The target is an N-acetyltransferase from Microbacteriaceae, possibly a single domain of it.

Target sequence: MSTMIRNEPGQNRYTIALDDQVAGFADYRLEGSRIVFTRTEVDPRRRKAGLAGALVEYALDDVRTSSALTVVPQCTFVAHFIDAHPDYQELVDRG

Starting minibinder: MLVKVYRVDAFIYDKNGNLVDAYLGTEKSEADKDEFLRVVKEMVPDGYTYEAKVTEDFEEANQ

Predicted complex (target, then binder):
Amino acid sequence: MSTMIRNEPGQNRYTIALDDQVAGFADYRLEGSRIVFTRTEVDPRRRKAGLAGALVEYALDDVRTSSALTVVPQCTFVAHFIDAHPDYQELVDRG
Amino acid sequence: MLVKVYRVDAFIYDKNGNLVDAYLGTEKSEADKDEFLRVVKEMVPDGYTYEAKVTEDFEEANQ
Repeated sequence: MSTMIRNEPGQNRYTIALDDQVAGFADYRLEGSRIVFTRTEVDPRRRKAGLAGALVEYALDDVRTSSALTVVPQCTFVAHFIDAHPDYQELVDRG
Repeated sequence: MLVKVYRVDAFIYDKNGNLVDAYLGTEKSEADKDEFLRVVKEMVPDGYTYEAKVTEDFEEANQ
């Protein structure tokens, strides 16, 4: 089983795929210097745990290394993920 | 055209009440929503809990 996470800027979302089949996504909206994570979806039918965490971890790491954007966690899961992983709080504090 | 959908949020908590996993989706029928939740329930480890919320919403149909 191969896992692929990538940013899809034409669709304003990060996607996670298992064996080339999309299993979830994290939607965002760009507002000036801010990236607003609005909705996360993960399909339980793949019966693989931890996909939401892996997806959000990748997305936050990508924002941290590839941009100067400030993260706004409107999505409940992204907010909880940051609370559980305080190293990512700096992305919220950038602005 | 807008079609009715079911937003399904299922959050999995460990024995201490910490959120450790989530399944979130948009389903187009009650049957699909029910299966979504059935699969989540099967994936909850012993001693963990889950909390589910279903809301109705509308989306543009794919053309």

All structures and effects here were computed, by comparing predicted interfaces, rather than measured.

## Variant 1

The mutation p.Glu35Met was predicted to be neutral. In the binder's first helix, Glu35 had only grazed target Arg45, and methionine found no lasting contact, so there was apparently little to lose. The starting design remained the current lead.

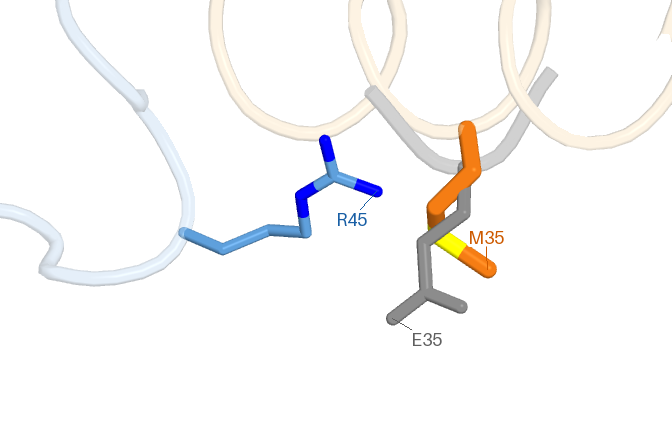
The p.Glu35Met site beside target Arg45, with the old side chain gray, the new one orange and the target blue. Throughout, dashed lines are the polar contacts of just the one model drawn; some don't hold up in repeat predictions, and the text doesn't count them.

## Variant 2

The combination p.Arg7His/p.Thr26Gln/p.Asp32Pro ranked lower than the current lead. Binder Arg7, on strand 1, had rested against target Arg39 despite their like charges. Thr26 on strand 2 had hydrogen-bonded to target Glu41, and the Asp32 backbone in helix 1 to target Arg45. Proline may have disturbed that helix, but the variant could not be placed reliably, leaving the cause open.

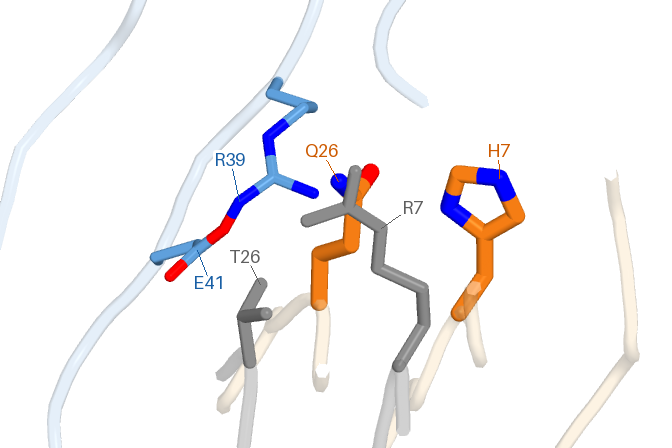
The p.Thr26Gln and p.Arg7His sites with target Arg39 and Glu41.

## Variant 3

Predicted affinity was lower with p.Phe11Lys. Binder Phe11, on strand 1, had lain against target Thr76. The lysine's position was uncertain, but the result suggested that this surface preferred a nonpolar ring to a flexible, charged chain.

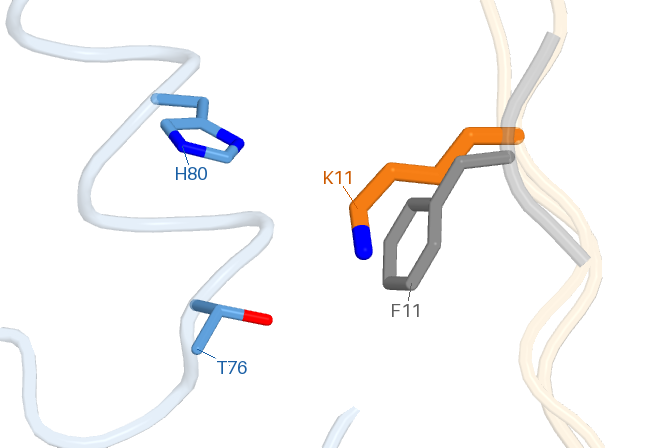
The p.Phe11Lys site with target Thr76 and His80.

## Variant 4

The calculation disfavored p.Phe36Leu/p.Met43Phe/p.Glu59Pro. In helix 1, Phe36 had covered target Pro44 and Arg45, while Met43 had touched target Pro44 and the Arg47 to Ala49 loop. Binder Glu59, on strand 3, had no stable partner. No dependable binding mode emerged, so poorer helix packing could not be distinguished from a strand strained by proline.

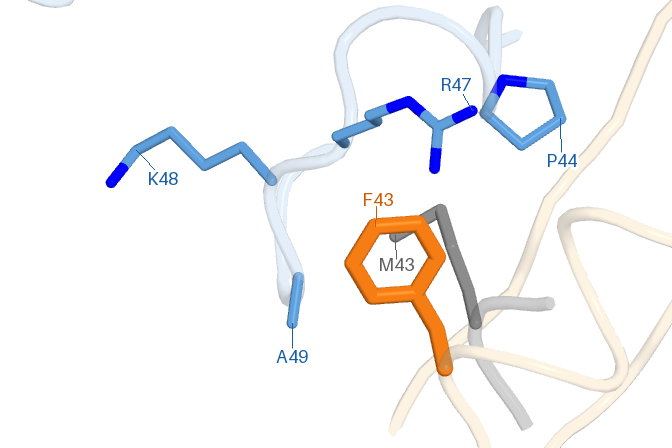
The p.Met43Phe site with target Pro44, Arg47, Lys48 and Ala49.

## Variant 5

With p.Glu35Tyr, the design ranked level with the current lead and was not kept. The tyrosine leaned from helix 1 onto target Arg45, which glutamate had only brushed. Aromatic rings often pair well with arginine, but this added contact brought no evident gain.

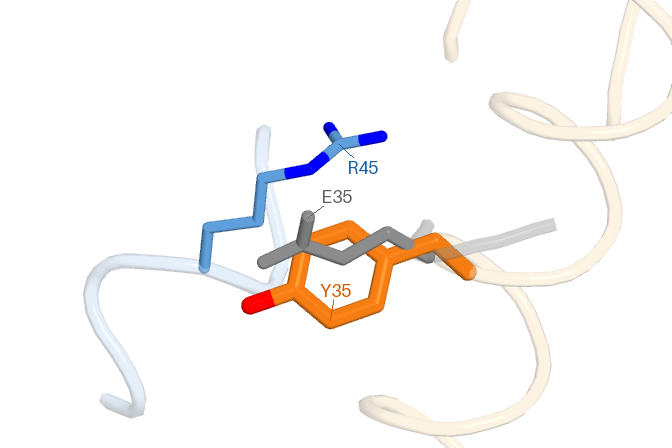
The p.Glu35Tyr site with target Arg45.

## Variant 6

The triple mutation p.Phe11Asp/p.Leu24Met/p.Phe36His scored far below the current lead. Leu24, on strand 2, had touched target Thr40 and paired its backbone with target Val42. The two phenylalanines had covered target Thr76, Pro44 and Arg45. Making both polar plausibly cost hydrophobic packing, although the new complex was too uncertain to show this.

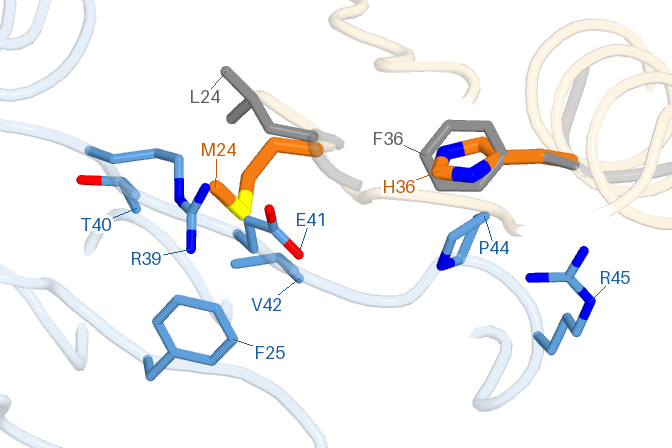
The p.Leu24Met and p.Phe36His sites, laid onto the earlier design's pose, near target Thr40, Val42, Pro44 and Arg45.

## Variant 7

Predicted affinity was essentially unchanged by p.Asp32Glu, which was not retained. The hydrogen bond from this helix 1 residue's backbone to target Arg45 gave way to a glancing contact, suggesting that the bond contributed little.

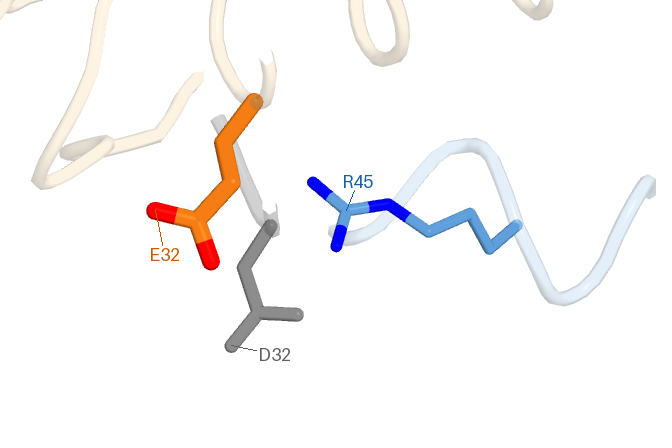
The p.Asp32Glu site with target Arg45.

## Variant 8

Together, p.Leu19Tyr/p.Tyr23Phe/p.Glu59Asp were predicted to be deleterious. Leu19, in a binder loop, had met target Phe77 and His80, and Tyr23, on strand 2, had met target Val42 and Pro44. One site gained a hydroxyl and the other lost one, while binder Glu59 had been outside the contacts. Without a trustworthy pose, the loss went unexplained.

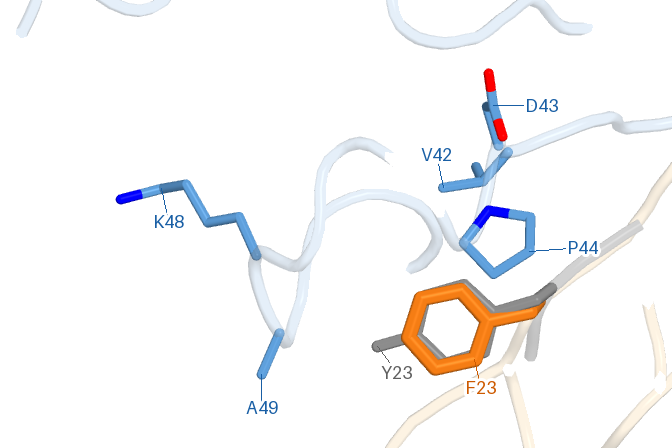
The p.Tyr23Phe site with target Val42, Asp43 and Pro44.

## Variant 9

On its own, p.Leu24Met ranked far higher and became the current lead. Methionine kept strand 2's contact with target Thr40 and backbone bond to target Val42, and also reached target Phe77. Its longer, unbranched chain seemed to bridge the target's strand and a hydrophobic helix face. Binder Phe11 also gained contact with target His80, and binder Tyr23 with target Asp43.

Variant 6 had carried the same methionine, so its loss probably arose from one or both of the phenylalanine replacements.

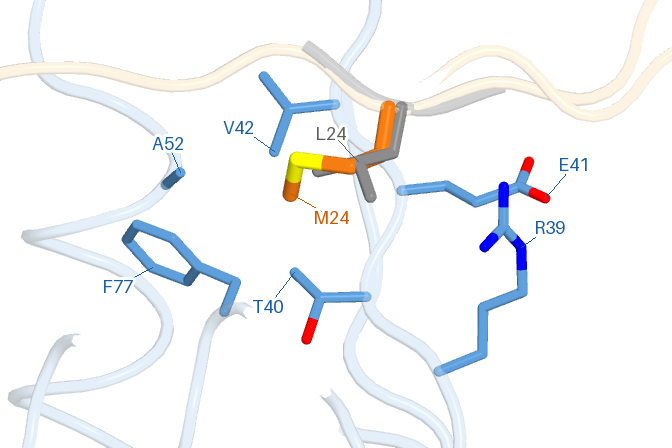
The p.Leu24Met site with target Thr40, Val42 and Phe77.

## Variant 10

Against the new lead, p.Ala22Lys/p.Phe36Ile/p.Glu42Met was strongly disfavored. Ala22, on strand 2, had sat against target Phe77. In helix 1, Phe36 had covered target Pro44 and Arg45, and Glu42 had formed a salt bridge with target Arg47. Crowding by lysine, the missing ring and the missing acid were all possible causes, as no reliable arrangement was found.

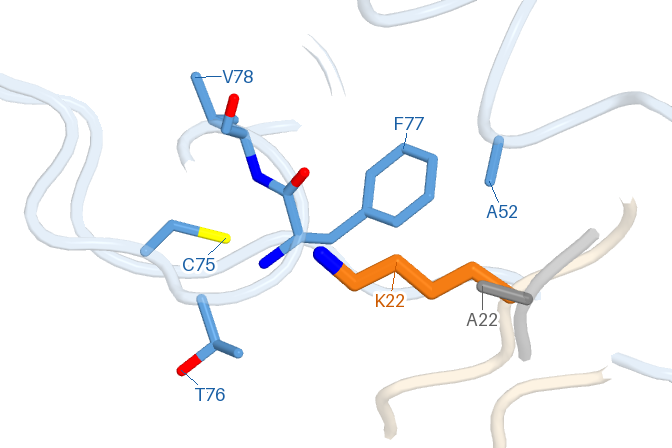
The p.Ala22Lys site, laid onto the earlier design's pose, near target Ala52, Thr76 and Phe77.

## Variant 11

Predicted affinity was much lower for p.Phe36Asp/p.Val39Phe/p.Met43Asn. These helix 1 residues had formed a nonpolar face over target Pro44, Arg45, Arg47 and Lys48. The new pose was unresolved, but two polar groups and a bulky ring probably spoiled that fit. Even a basic patch offers hydrocarbon surface, through the stems of its arginines and lysines.

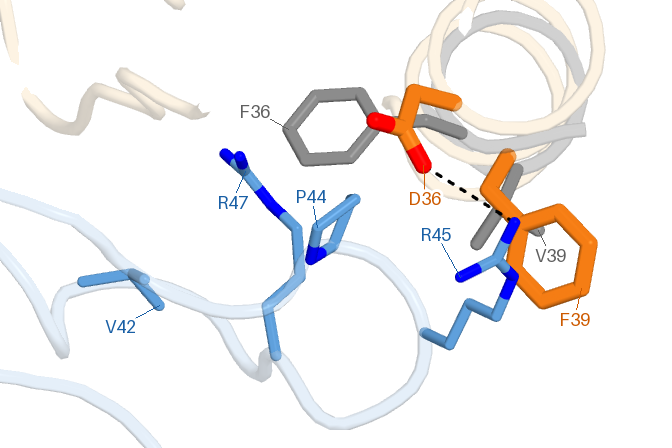
The p.Val39Phe and p.Phe36Asp sites with target Pro44, Arg45 and Arg47.

## Variant 12

The set p.Arg7Ile/p.Ala22Met/p.Glu42Gln ranked far lower than the current lead. Binder Ile7 lost touch with target Arg39, and Gln42 offered target Arg47 a hydrogen bond in place of a salt bridge. Met22 reached target Thr40 and Ala52 as well as Phe77, and binder Met24 and Met43 added contacts too. However, binder Phe11 came away from target Thr76, Phe77 and His80. Bulk at position 22 may have pried that patch open, though its effect was not isolated.

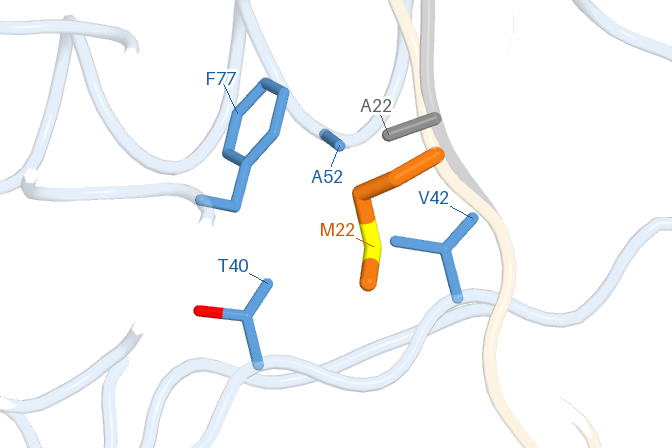
The p.Ala22Met site with target Thr40, Val42, Ala52 and Phe77.

## Variant 13

The mutations p.Ala22Ser/p.Glu35Tyr/p.Glu42Ala were predicted to be highly deleterious. The binder's placement was uncertain. Since Tyr35 had been neutral in the starting design, suspicion fell on the polar serine facing target Phe77, the removal of the salt bridge to target Arg47, or both.

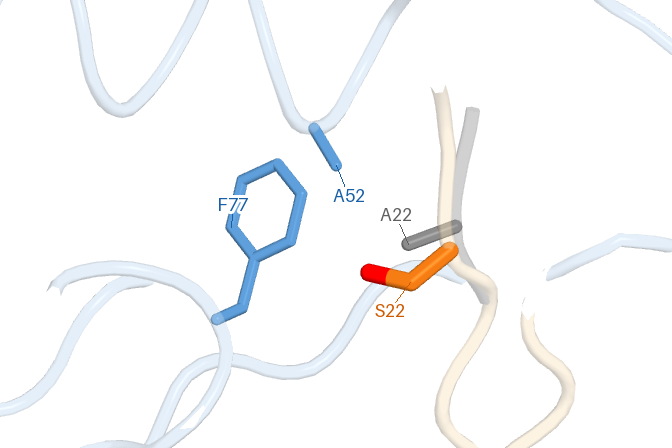
The p.Ala22Ser site, laid onto the earlier design's pose, with target Ala52 and Phe77.

## Variant 14

The single mutation p.Met24Pro scored far below the current lead. Proline retained contact with target Thr40 and a backbone bond to target Val42, but fell short of target Phe77. Binder Arg7, Leu19 and Tyr23 also lost their packing against target Arg39, Phe77 and Asp43, respectively. Both its short reach and its poor suitability for a strand may have mattered.

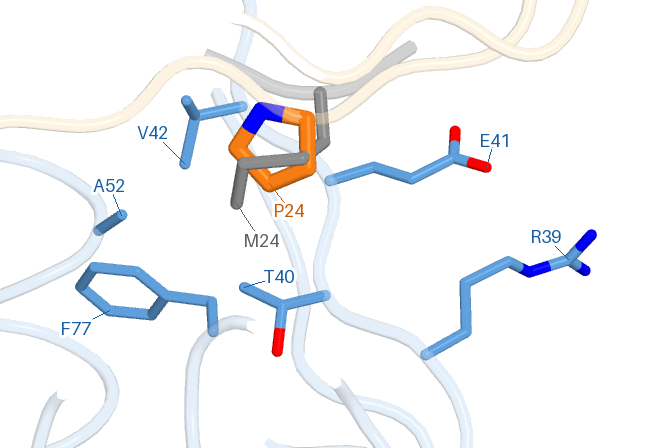
The p.Met24Pro site with target Thr40, Val42 and Phe77.

## Variant 15

The calculation disfavored p.Met24Gly/p.Asp32Glu/p.Val39Leu. Gly24 preserved the backbone bond to target Val42 but had no side chain for target Thr40 or Phe77. In helix 1, Glu32 only skimmed target Arg45, and Leu39 contacted that arginine instead of target Pro44 and Arg47. The contacts that binder Phe11 and Tyr23 had gained in variant 9 also disappeared, making the missing methionine a likely contributor.

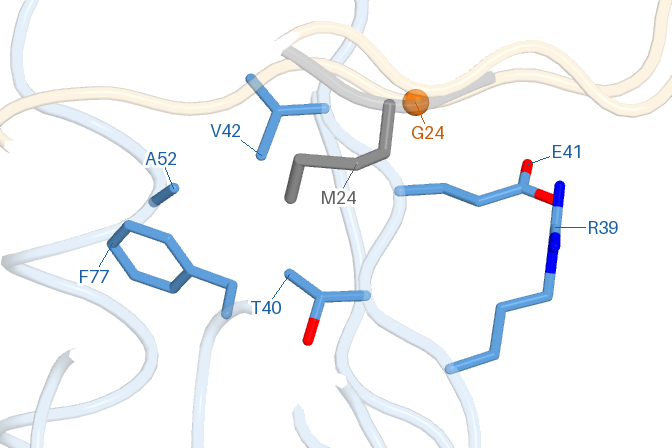
The p.Met24Gly site with target Thr40, Val42 and Phe77.

## Variant 16

Predicted affinity was higher with p.Leu19Phe/p.Ala22Gly/p.Glu35Asp, and all three were carried forward. Phe19 kept the binder loop against target Phe77 and His80, now with an aromatic ring. Gly22 only brushed target Ala52 and Phe77, perhaps leaving room for its neighbors, while Asp35 formed a salt bridge with target Arg45 that glutamate had not.

The gain came although binder Glu27 approached the like-charged target Asp43, and binder Arg7, Asp21 and Tyr23 lost packing against target Arg39, Ala49 and Val42, respectively. No single mutation could be credited.

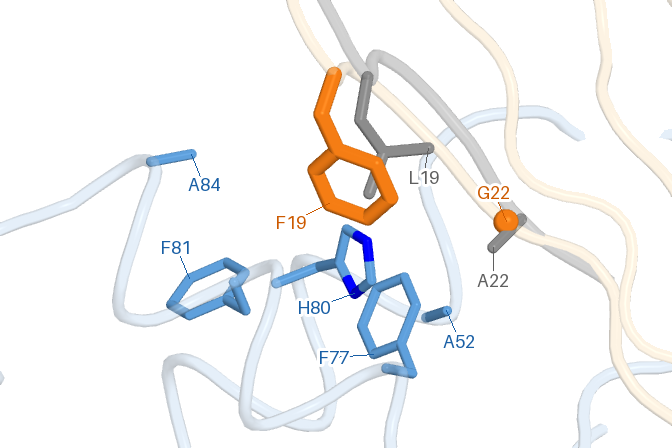
The p.Leu19Phe and p.Ala22Gly sites with target Ala52, Phe77 and His80.

## The final design

The best design, p.Leu19Phe/p.Ala22Gly/p.Leu24Met/p.Glu35Asp, ranked far higher than the start and had a confidently predicted interface.

Final sequence: MLVKVYRVDAFIYDKNGNFVDGYMGTEKSEADKDDFLRVVKEMVPDGYTYEAKVTEDFEEANQ

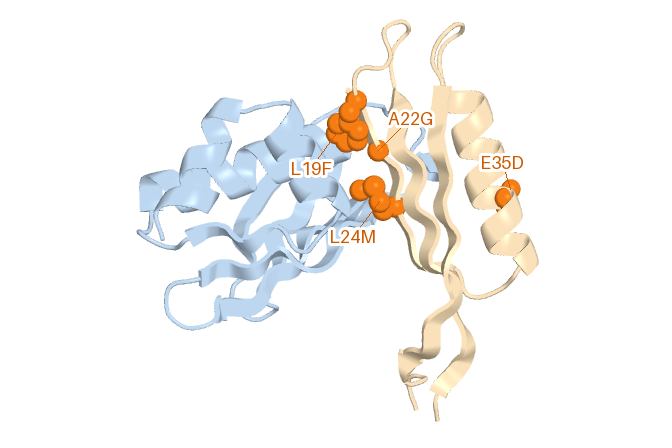
The final complex, with the target pale blue, the binder pale orange and the side chains that differ from the start as orange spheres.

The predictions favored a binder strand paired with the backbone of target Val42, with nonpolar side chains gathered around target Phe77. The clearest evidence was for methionine at binder position 24, spanning target Thr40 and Phe77. Binder Phe11 and Phe19 completed the cover over target Thr76, Phe77 and His80, alongside a very small residue at binder position 22.

The target's Pro44 to Lys48 segment was best met by hydrophobic packing from binder Tyr23, Phe36, Val39, Val40 and Met43, edged with acids: binder Glu27 and Asp35 for target Arg45, and binder Glu42 for target Arg47. These preferences, like those at binder positions 19 and 22, rested on modelled contacts and combined mutations.

The calculation directly disfavored lysine at binder position 11 and proline at 24. More tentatively, it argued against glycine at 24, anything larger than alanine at 22, replacing Phe36, or removing the charge of Glu42.